# Substitutions in a minibinder against a Vulcanisaeta distributa oxidoreductase

The target was an NAD(P)-dependent oxidoreductase from Vulcanisaeta distributa.

Target sequence: MGGSLLTPGIELFGKTLGIIGLGRIGSYVASIANAFRMRVLAYDPFVDRERFIEVNAIRVENLDDLLRQSDFITIHTSLTKESRGGLISRREVGLMKDGVYIINTARGGEVVDENAILEGLKSGKIAGYAADVLTGEPPTEDTSPLLRAFKRGEVPNLFITSHIAGVTRESVKRYTLYVAKGVRDALMALKR

Starting binder sequence: SIDKAILVLDQIIEFVEEEPEKFDKIVDEAKSPKDYIVNLLKGAVEKHGSEPLKEKLEEVKND

Folding the sequences together gives this model.
Amino acid sequence: MGGSLLTPGIELFGKTLGIIGLGRIGSYVASIANAFRMRVLAYDPFVDRERFIEVNAIRVENLDDLLRQSDFITIHTSLTKESRGGLISRREVGLMKDGVYIINTARGGEVVDENAILEGLKSGKIAGYAADVLTGEPPTEDTSPLLRAFKRGEVPNLFITSHIAGVTRESVKRYTLYVAKGVRDALMALKR
Amino acid sequence: SIDKAILVLDQIIEFVEEEPEKFDKIVDEAKSPKDYIVNLLKGAVEKHGSEPLKEKLEEVKND
Repeated sequence: MGGSLLTPGIELFGKTLGIIGLGRIGSYVASIANAFRMRVLAYDPFVDRERFIEVNAIRVENLDDLLRQSDFITIHTSLTKESRGGLISRREVGLMKDGVYIINTARGGEVVDENAILEGLKSGKIAGYAADVLTGEPPTEDTSPLLRAFKRGEVPNLFITSHIAGVTRESVKRYTLYVAKGVRDALMALKR
Repeated sequence: SIDKAILVLDQIIEFVEEEPEKFDKIVDEAKSPKDYIVNLLKGAVEKHGSEPLKEKLEEVKND
């Protein structure tokens, strides 16, 4: 399986991007990742197989398999219609690779257990977590463990944006930049 | 090459950060994931004009 779609002698991308939610944002993220020959896994039980083919994403039927394989995970949908009580809890974080990076635009209380994320950041299991959605309406230090930790400077690799509005345009910008910078940094590390 | 890929990525990042109005228009007008990445690369080519960037644009257009 001459799997070298990359320059001979240099395997640029032993890195896998796992996309949870293959709607508009997830599809745009996939298009960037594929332009740079990343391995792209996607989980979305509400999207037809044609979408996966369109963006050259490997369809994963079992979320646990995506979690085990991904170096970067992006979350673009709540999926709460199908799963109550959070998509990503301590169990799911435990399945992830050490040093995983996570980008989350989904609602924290319904998709992501913020205590699990905080524990992962403190232990080094999660190398970085970026979110523009936190638990609470509005989030406060009492409703959001991540906001509390962020304000106290307790975790250096936690990135929370002040722009909660503009989900369409600003979310696309953030994820475009995060993916592009993440791939660039991975390529720079390969040169070393 | 790795150097070419890094340059292309840096130039995309610079375009998105330094040309927000043009980027916003690309997002607003995108009709498909391919349309998005093609127009993003076109915008970066307009700003930087580098040969690696033009090569990536043609590669993506032909996928």

Every structure and outcome below came from computational prediction, and none was measured in a laboratory.

## Trial 1

With D10P, K56R and E59D applied, predicted binding fell far below that of the parent, the best design so far and here the starting sequence. Binder D10 and E59 had formed salt bridges with target R184 and R37, and binder K56 had hydrogen-bonded to the backbone of target A35. The variant could not be placed reliably, perhaps because proline disrupted helix 1.

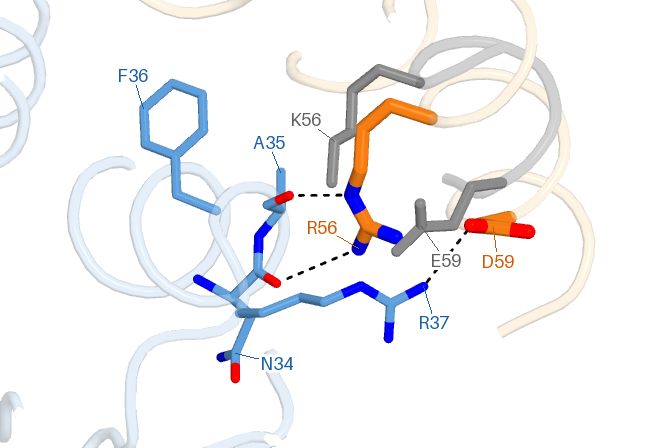
K56R and E59D near target A35 and R37, with old side chains gray, new ones orange and target residues blue. Throughout, dashed lines are the polar contacts of just the one model drawn; the description keeps to bonds found in a majority of the models.

## Trial 2

The I13W and E59Q variant was predicted to bind less strongly than the parent. In helix 1, isoleucine had touched target L177, A180, K181 and R184, whereas the bulkier tryptophan reached only L177 and K181. In helix 4, glutamine gained a hydrogen bond to target A35 but, being uncharged, lost the salt bridge to R37.

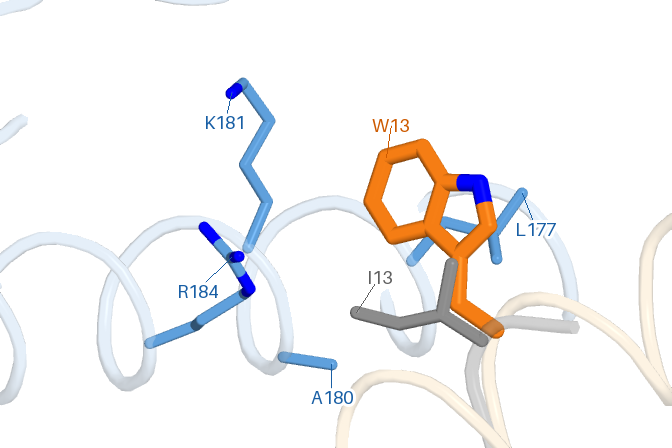
I13W beside target L177, A180, K181 and R184.

## Trial 3

For S1D, D24T and V27G, the prediction was a setback. The binder's first residue hardly engaged the target either way. In helix 2, threonine lost the contact with target R169, while glycine kept the backbone hydrogen bond to target R24 but had no side chain to rest against V172.

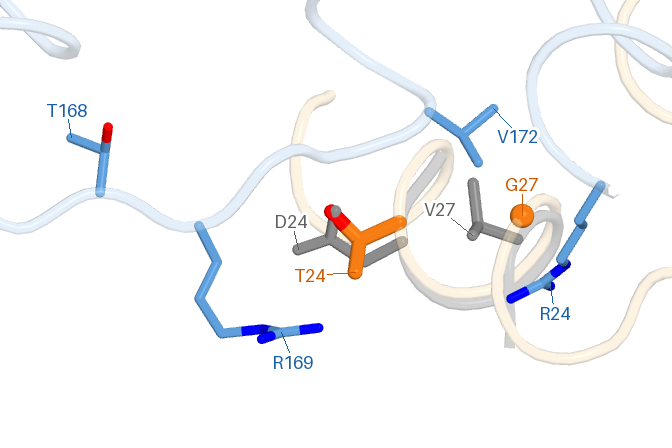
V27G and D24T near target R24, R169 and V172.

## Trial 4

Relative to the parent, I6F, D10E and S32D made a far poorer predicted binder. In helix 1, phenylalanine kept target M188 but exchanged L187 for R184. Glutamate lost the salt bridge to target R184 despite retaining the charge, suggesting that length mattered too. Binder loop position 32 remained peripheral.

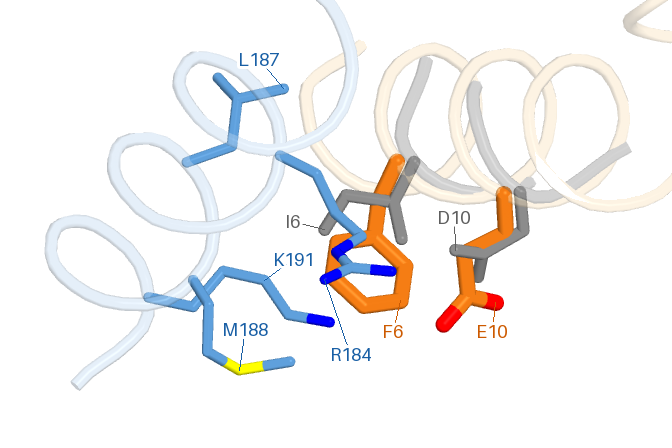
I6F and D10E near target R184, L187 and M188.

## Trial 5

When the binder took on I13L and V27Y, its predicted engagement with the target was enhanced. Tyrosine kept the backbone hydrogen bond to target R24 and replaced valine's contact with V172 by packing against R24, Y28 and K173. An aromatic ring suits such a surface of another ring and long aliphatic stems. Leucine touched only target K181, while binder F23 gained target R174 and L177. The contacts pointed toward tyrosine as the cause, although neither substitution was tested alone. Both were carried forward.

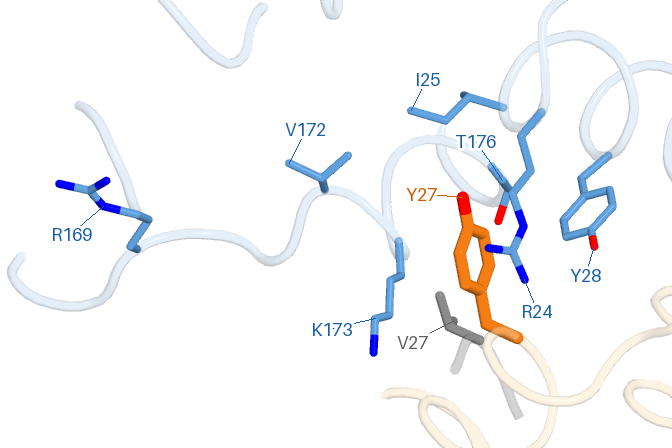
V27Y among target R24, Y28, V172 and K173.

## Trial 6

Modelling placed Y36F and E51D level with the new parent. In helix 3, phenylalanine still lay against target Y28 and I32 but lost T176, including the hydrogen bond, so the hydroxyl appeared dispensable. Binder position 51 made no lasting target contact. Neither substitution was kept.

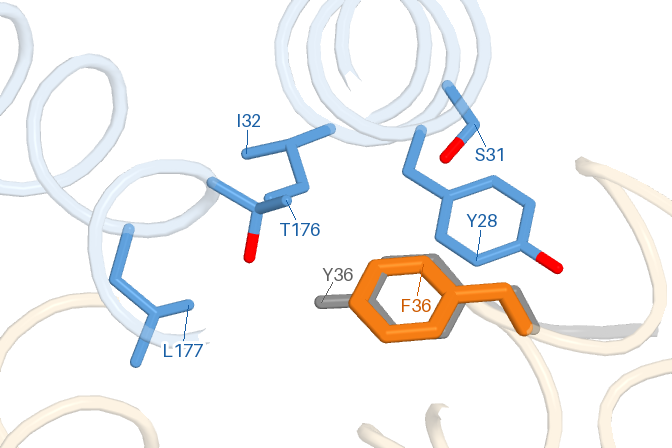
Y36F beside target Y28, I32 and T176.

## Trial 7

With D28L and E59D applied, predicted binding was reduced. Leucine in helix 2 removed a salt bridge to target K173. Aspartate, one methylene shorter than glutamate, no longer held target R37. Either lost charge pair could have contributed.

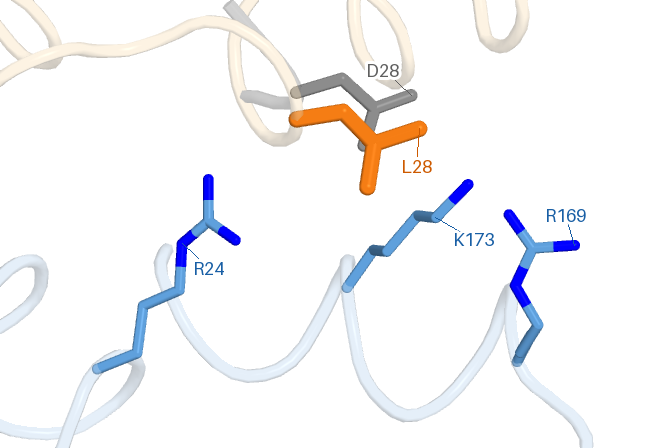
D28L near target R24, R169 and K173.

## Trial 8

The I12S and D24N variant was expected to bind more weakly than the parent. Binder I12 in helix 1 had lain against target F36, a hydrophobic contact that the small, polar serine did not sustain. Asparagine only grazed target K173, against which aspartate had packed.

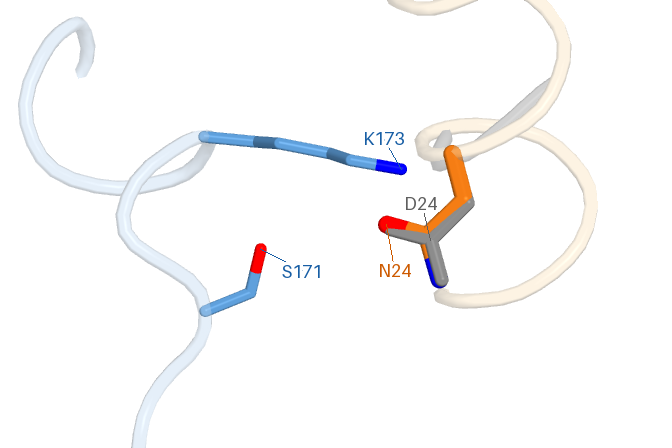
D24N near target S171 and K173.

## Trial 9

For E21D, Y36F and L53A, the computed result was an improvement. Binder positions 21 and 53, in helices 2 and 4, had no stable target contact before or after, and phenylalanine again kept target Y28 and I32 while losing T176. Elsewhere, binder D28 gained a backbone hydrogen bond to target R24, and binder K56 met target F36, though close to the like-charged R37.

Since Y36F had been part of a neutral trial, the other two may have acted indirectly, but the contacts did not establish a cause. All three entered the parent.

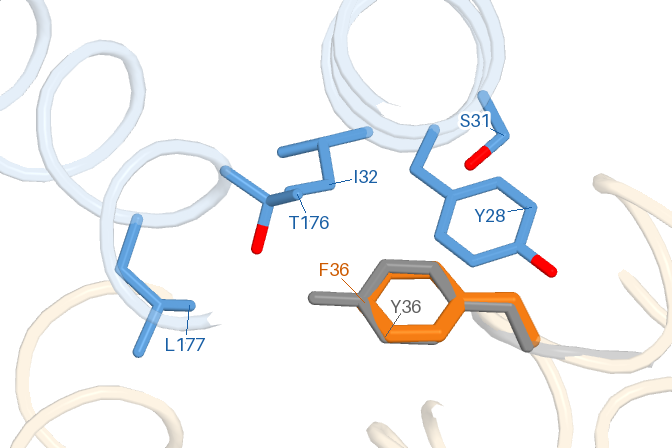
Y36F with target Y28, S31, I32 and T176.

## Trial 10

Against this parent, I12V, Y27M and E59Q gave a poorer predicted binder. The shorter valine lost target F36. Methionine retained target Y28, K173 and the backbone hydrogen bond, but not the ring's packing against R24 and T176. Glutamine again gave up the salt bridge to target R37.

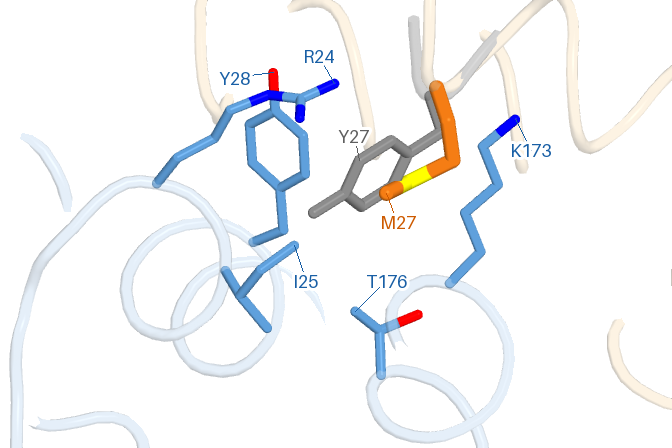
Y27M among target R24, Y28, K173 and T176.

## Trial 11

Once the binder carried L13W, P33Y and F36I, its modelled engagement was severely impaired. Binder L13 had touched target K181, while in helix 3, P33 had nestled against target S27, Y28, E54 and V55, and binder F36 against target Y28 and I32. No dependable complex emerged, so crowding by the larger rings remained only a possible explanation.

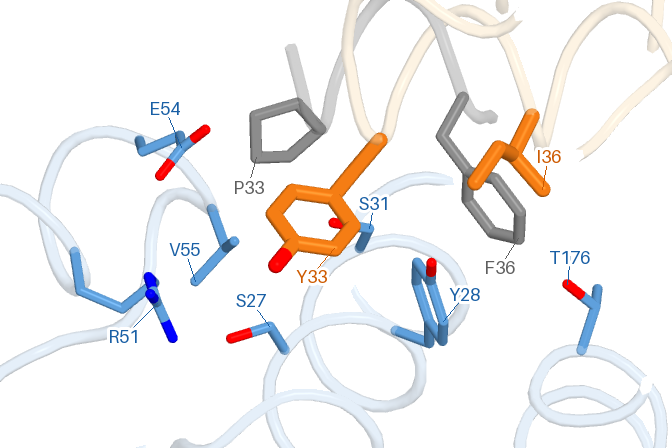
P33Y and F36I near target S27, Y28, E54 and V55.

## Trial 12

Prediction placed D10L and E59W far below the parent. Leucine still touched target R184, and tryptophan lay against target A35 and R37, but both salt bridges were gone. Hydrophobic contact with these arginines apparently could not replace charge pairing.

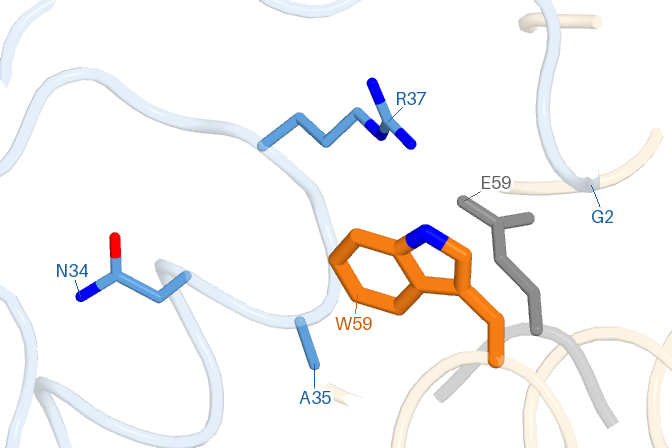
E59W beside target A35 and R37.

## Trial 13

With F23Q, K56I and D63E applied, predicted binding dropped sharply. The ring of binder F23 in helix 2 had spanned target K173, R174 and L177, a patch that glutamine scarcely reached. Isoleucine in helix 4 kept target F36 but lost the hydrogen bond to A35. The terminal glutamate preserved the salt bridge to target R37, making it the least likely cause.

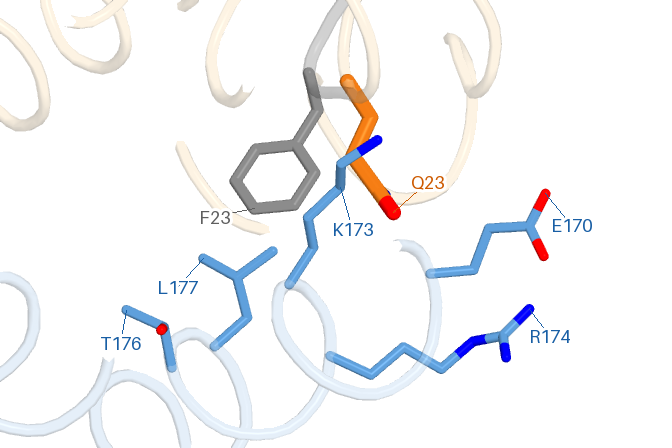
F23Q near target K173, R174 and L177.

## Trial 14

The V8A and I12T variant was computed to bind far less strongly than the parent. Both helix 1 positions faced target F36. Alanine still touched the ring, but threonine only brushed it. As with serine and valine at binder position 12, a smaller side chain probably covered the ring less well.

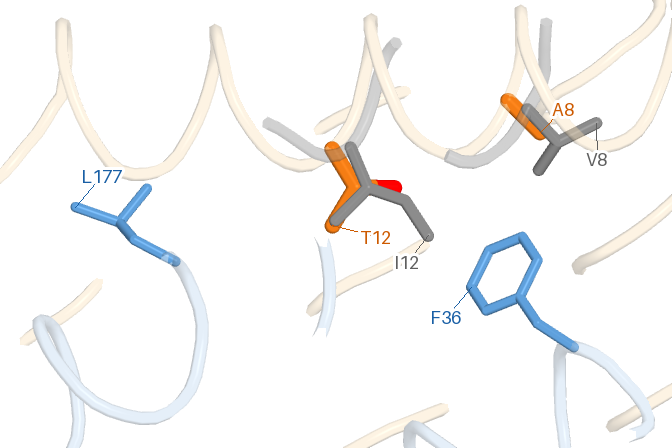
V8A and I12T near target F36 and L177.

## Trial 15

For S1P, E59L and D63Y, the prediction was a large setback. Proline, like serine, only skimmed target F13. Binder E59 and D63 had both paired with target R37, and both salt bridges disappeared. A new hydrogen bond from tyrosine to the backbone of target N34 seemingly did not compensate.

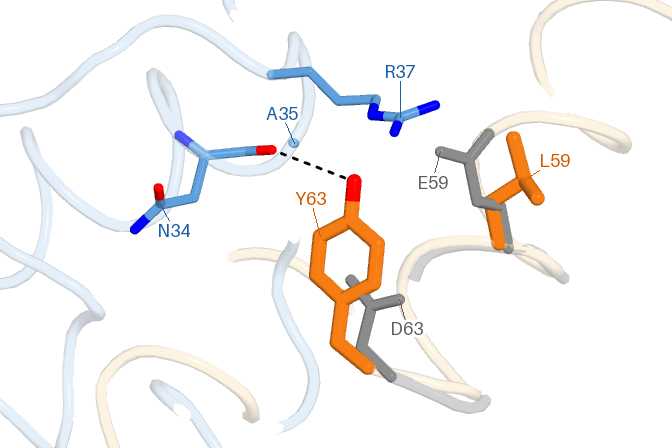
D63Y and E59L near target N34, A35 and R37.

## Trial 16

Compared with the parent, A30E and E59P made a much poorer predicted binder, with no trustworthy bound arrangement. Binder A30, in a loop, had only grazed target Y28. Proline removed a charge that paired with target R37 and may also have distorted helix 4.

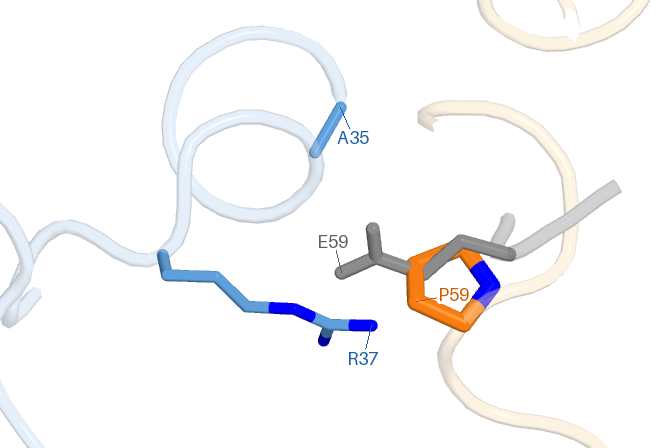
E59P near target A35 and R37, with the variant laid onto the parent's pose.

## Trial 17

When the binder took on S32D and F36Q, its expected engagement was greatly weakened. Aspartate lost the loop's faint contact with target Y28 and E54. Glutamine kept target Y28 but lost I32, suggesting that a polar amide suited this hydrophobic patch less well than either aromatic ring.

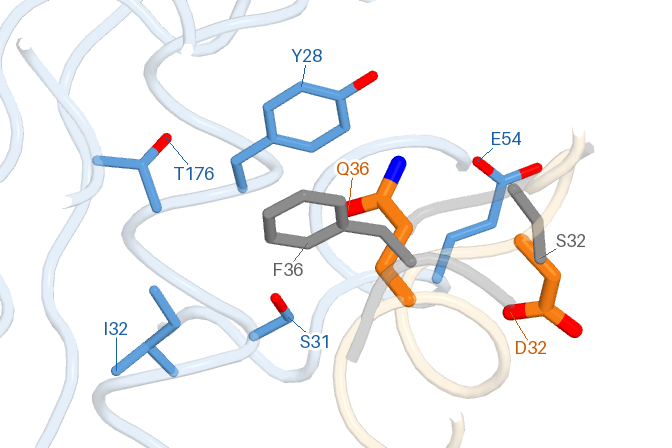
F36Q and S32D near target Y28, I32 and E54.

## Trial 18

Modelling put P20A and A30V far below the parent and yielded no reliable complex. Binder P20 and A30 had made only glancing contact with target R174 and Y28, respectively, too little to explain the result. The substitutions may have altered the shape of helix 2 or the following loop.

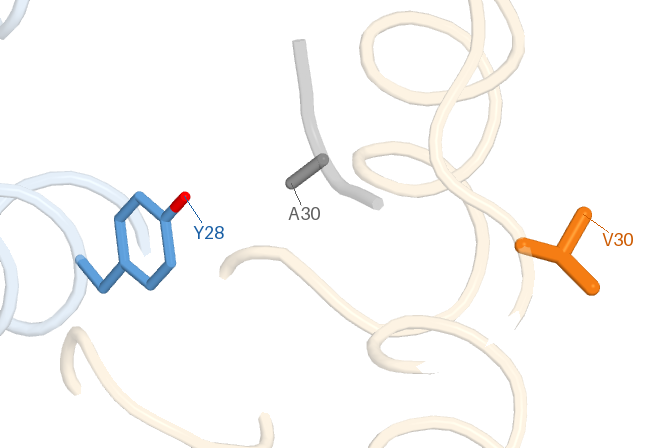
A30V near target Y28, with the variant laid onto the parent's pose.

## What the target wants from a binder

The best design came from trial 9. It carried I13L, E21D, V27Y, Y36F and L53A and was predicted to bind far better than the start, with a confidently modelled interface.

Final binder sequence: SIDKAILVLDQILEFVEEEPDKFDKIYDEAKSPKDFIVNLLKGAVEKHGSEPAKEKLEEVKND

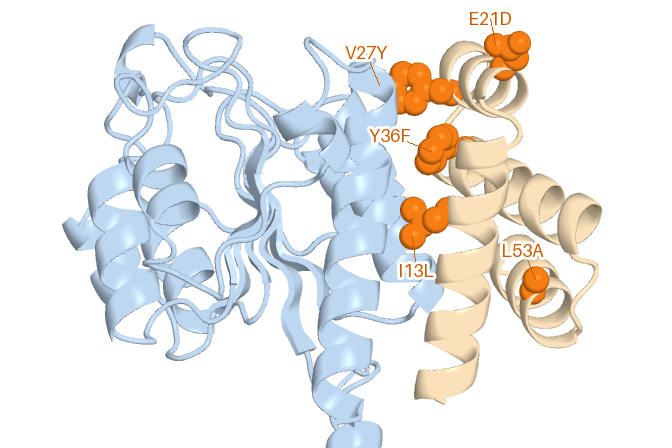
The final complex, with the target pale blue, the binder pale orange and side chains that differ from the start as orange spheres.

Because every trial combined substitutions, preferences at single positions remain inferences. The predictions favored aromatic binder residues at three sites: F23 against target K173, R174 and L177; Y27 against target R24, Y28, K173 and T176; and phenylalanine or tyrosine at position 36 against target Y28 and I32. They also favored an aliphatic face on helix 1, with binder V8, L9 and I12 covering target F36, and binder I2 and I6 meeting target L187. Binder P33 and I37 added packing from helix 3.

Around this core, the predictions favored acidic side chains, with binder D10 paired to target R184, D28 to target K173, and E59 and D63 to target R37. They disfavored variants that broke these pairs, made the core residues smaller or polar, put proline at helical positions 10 or 59, or enlarged binder A30.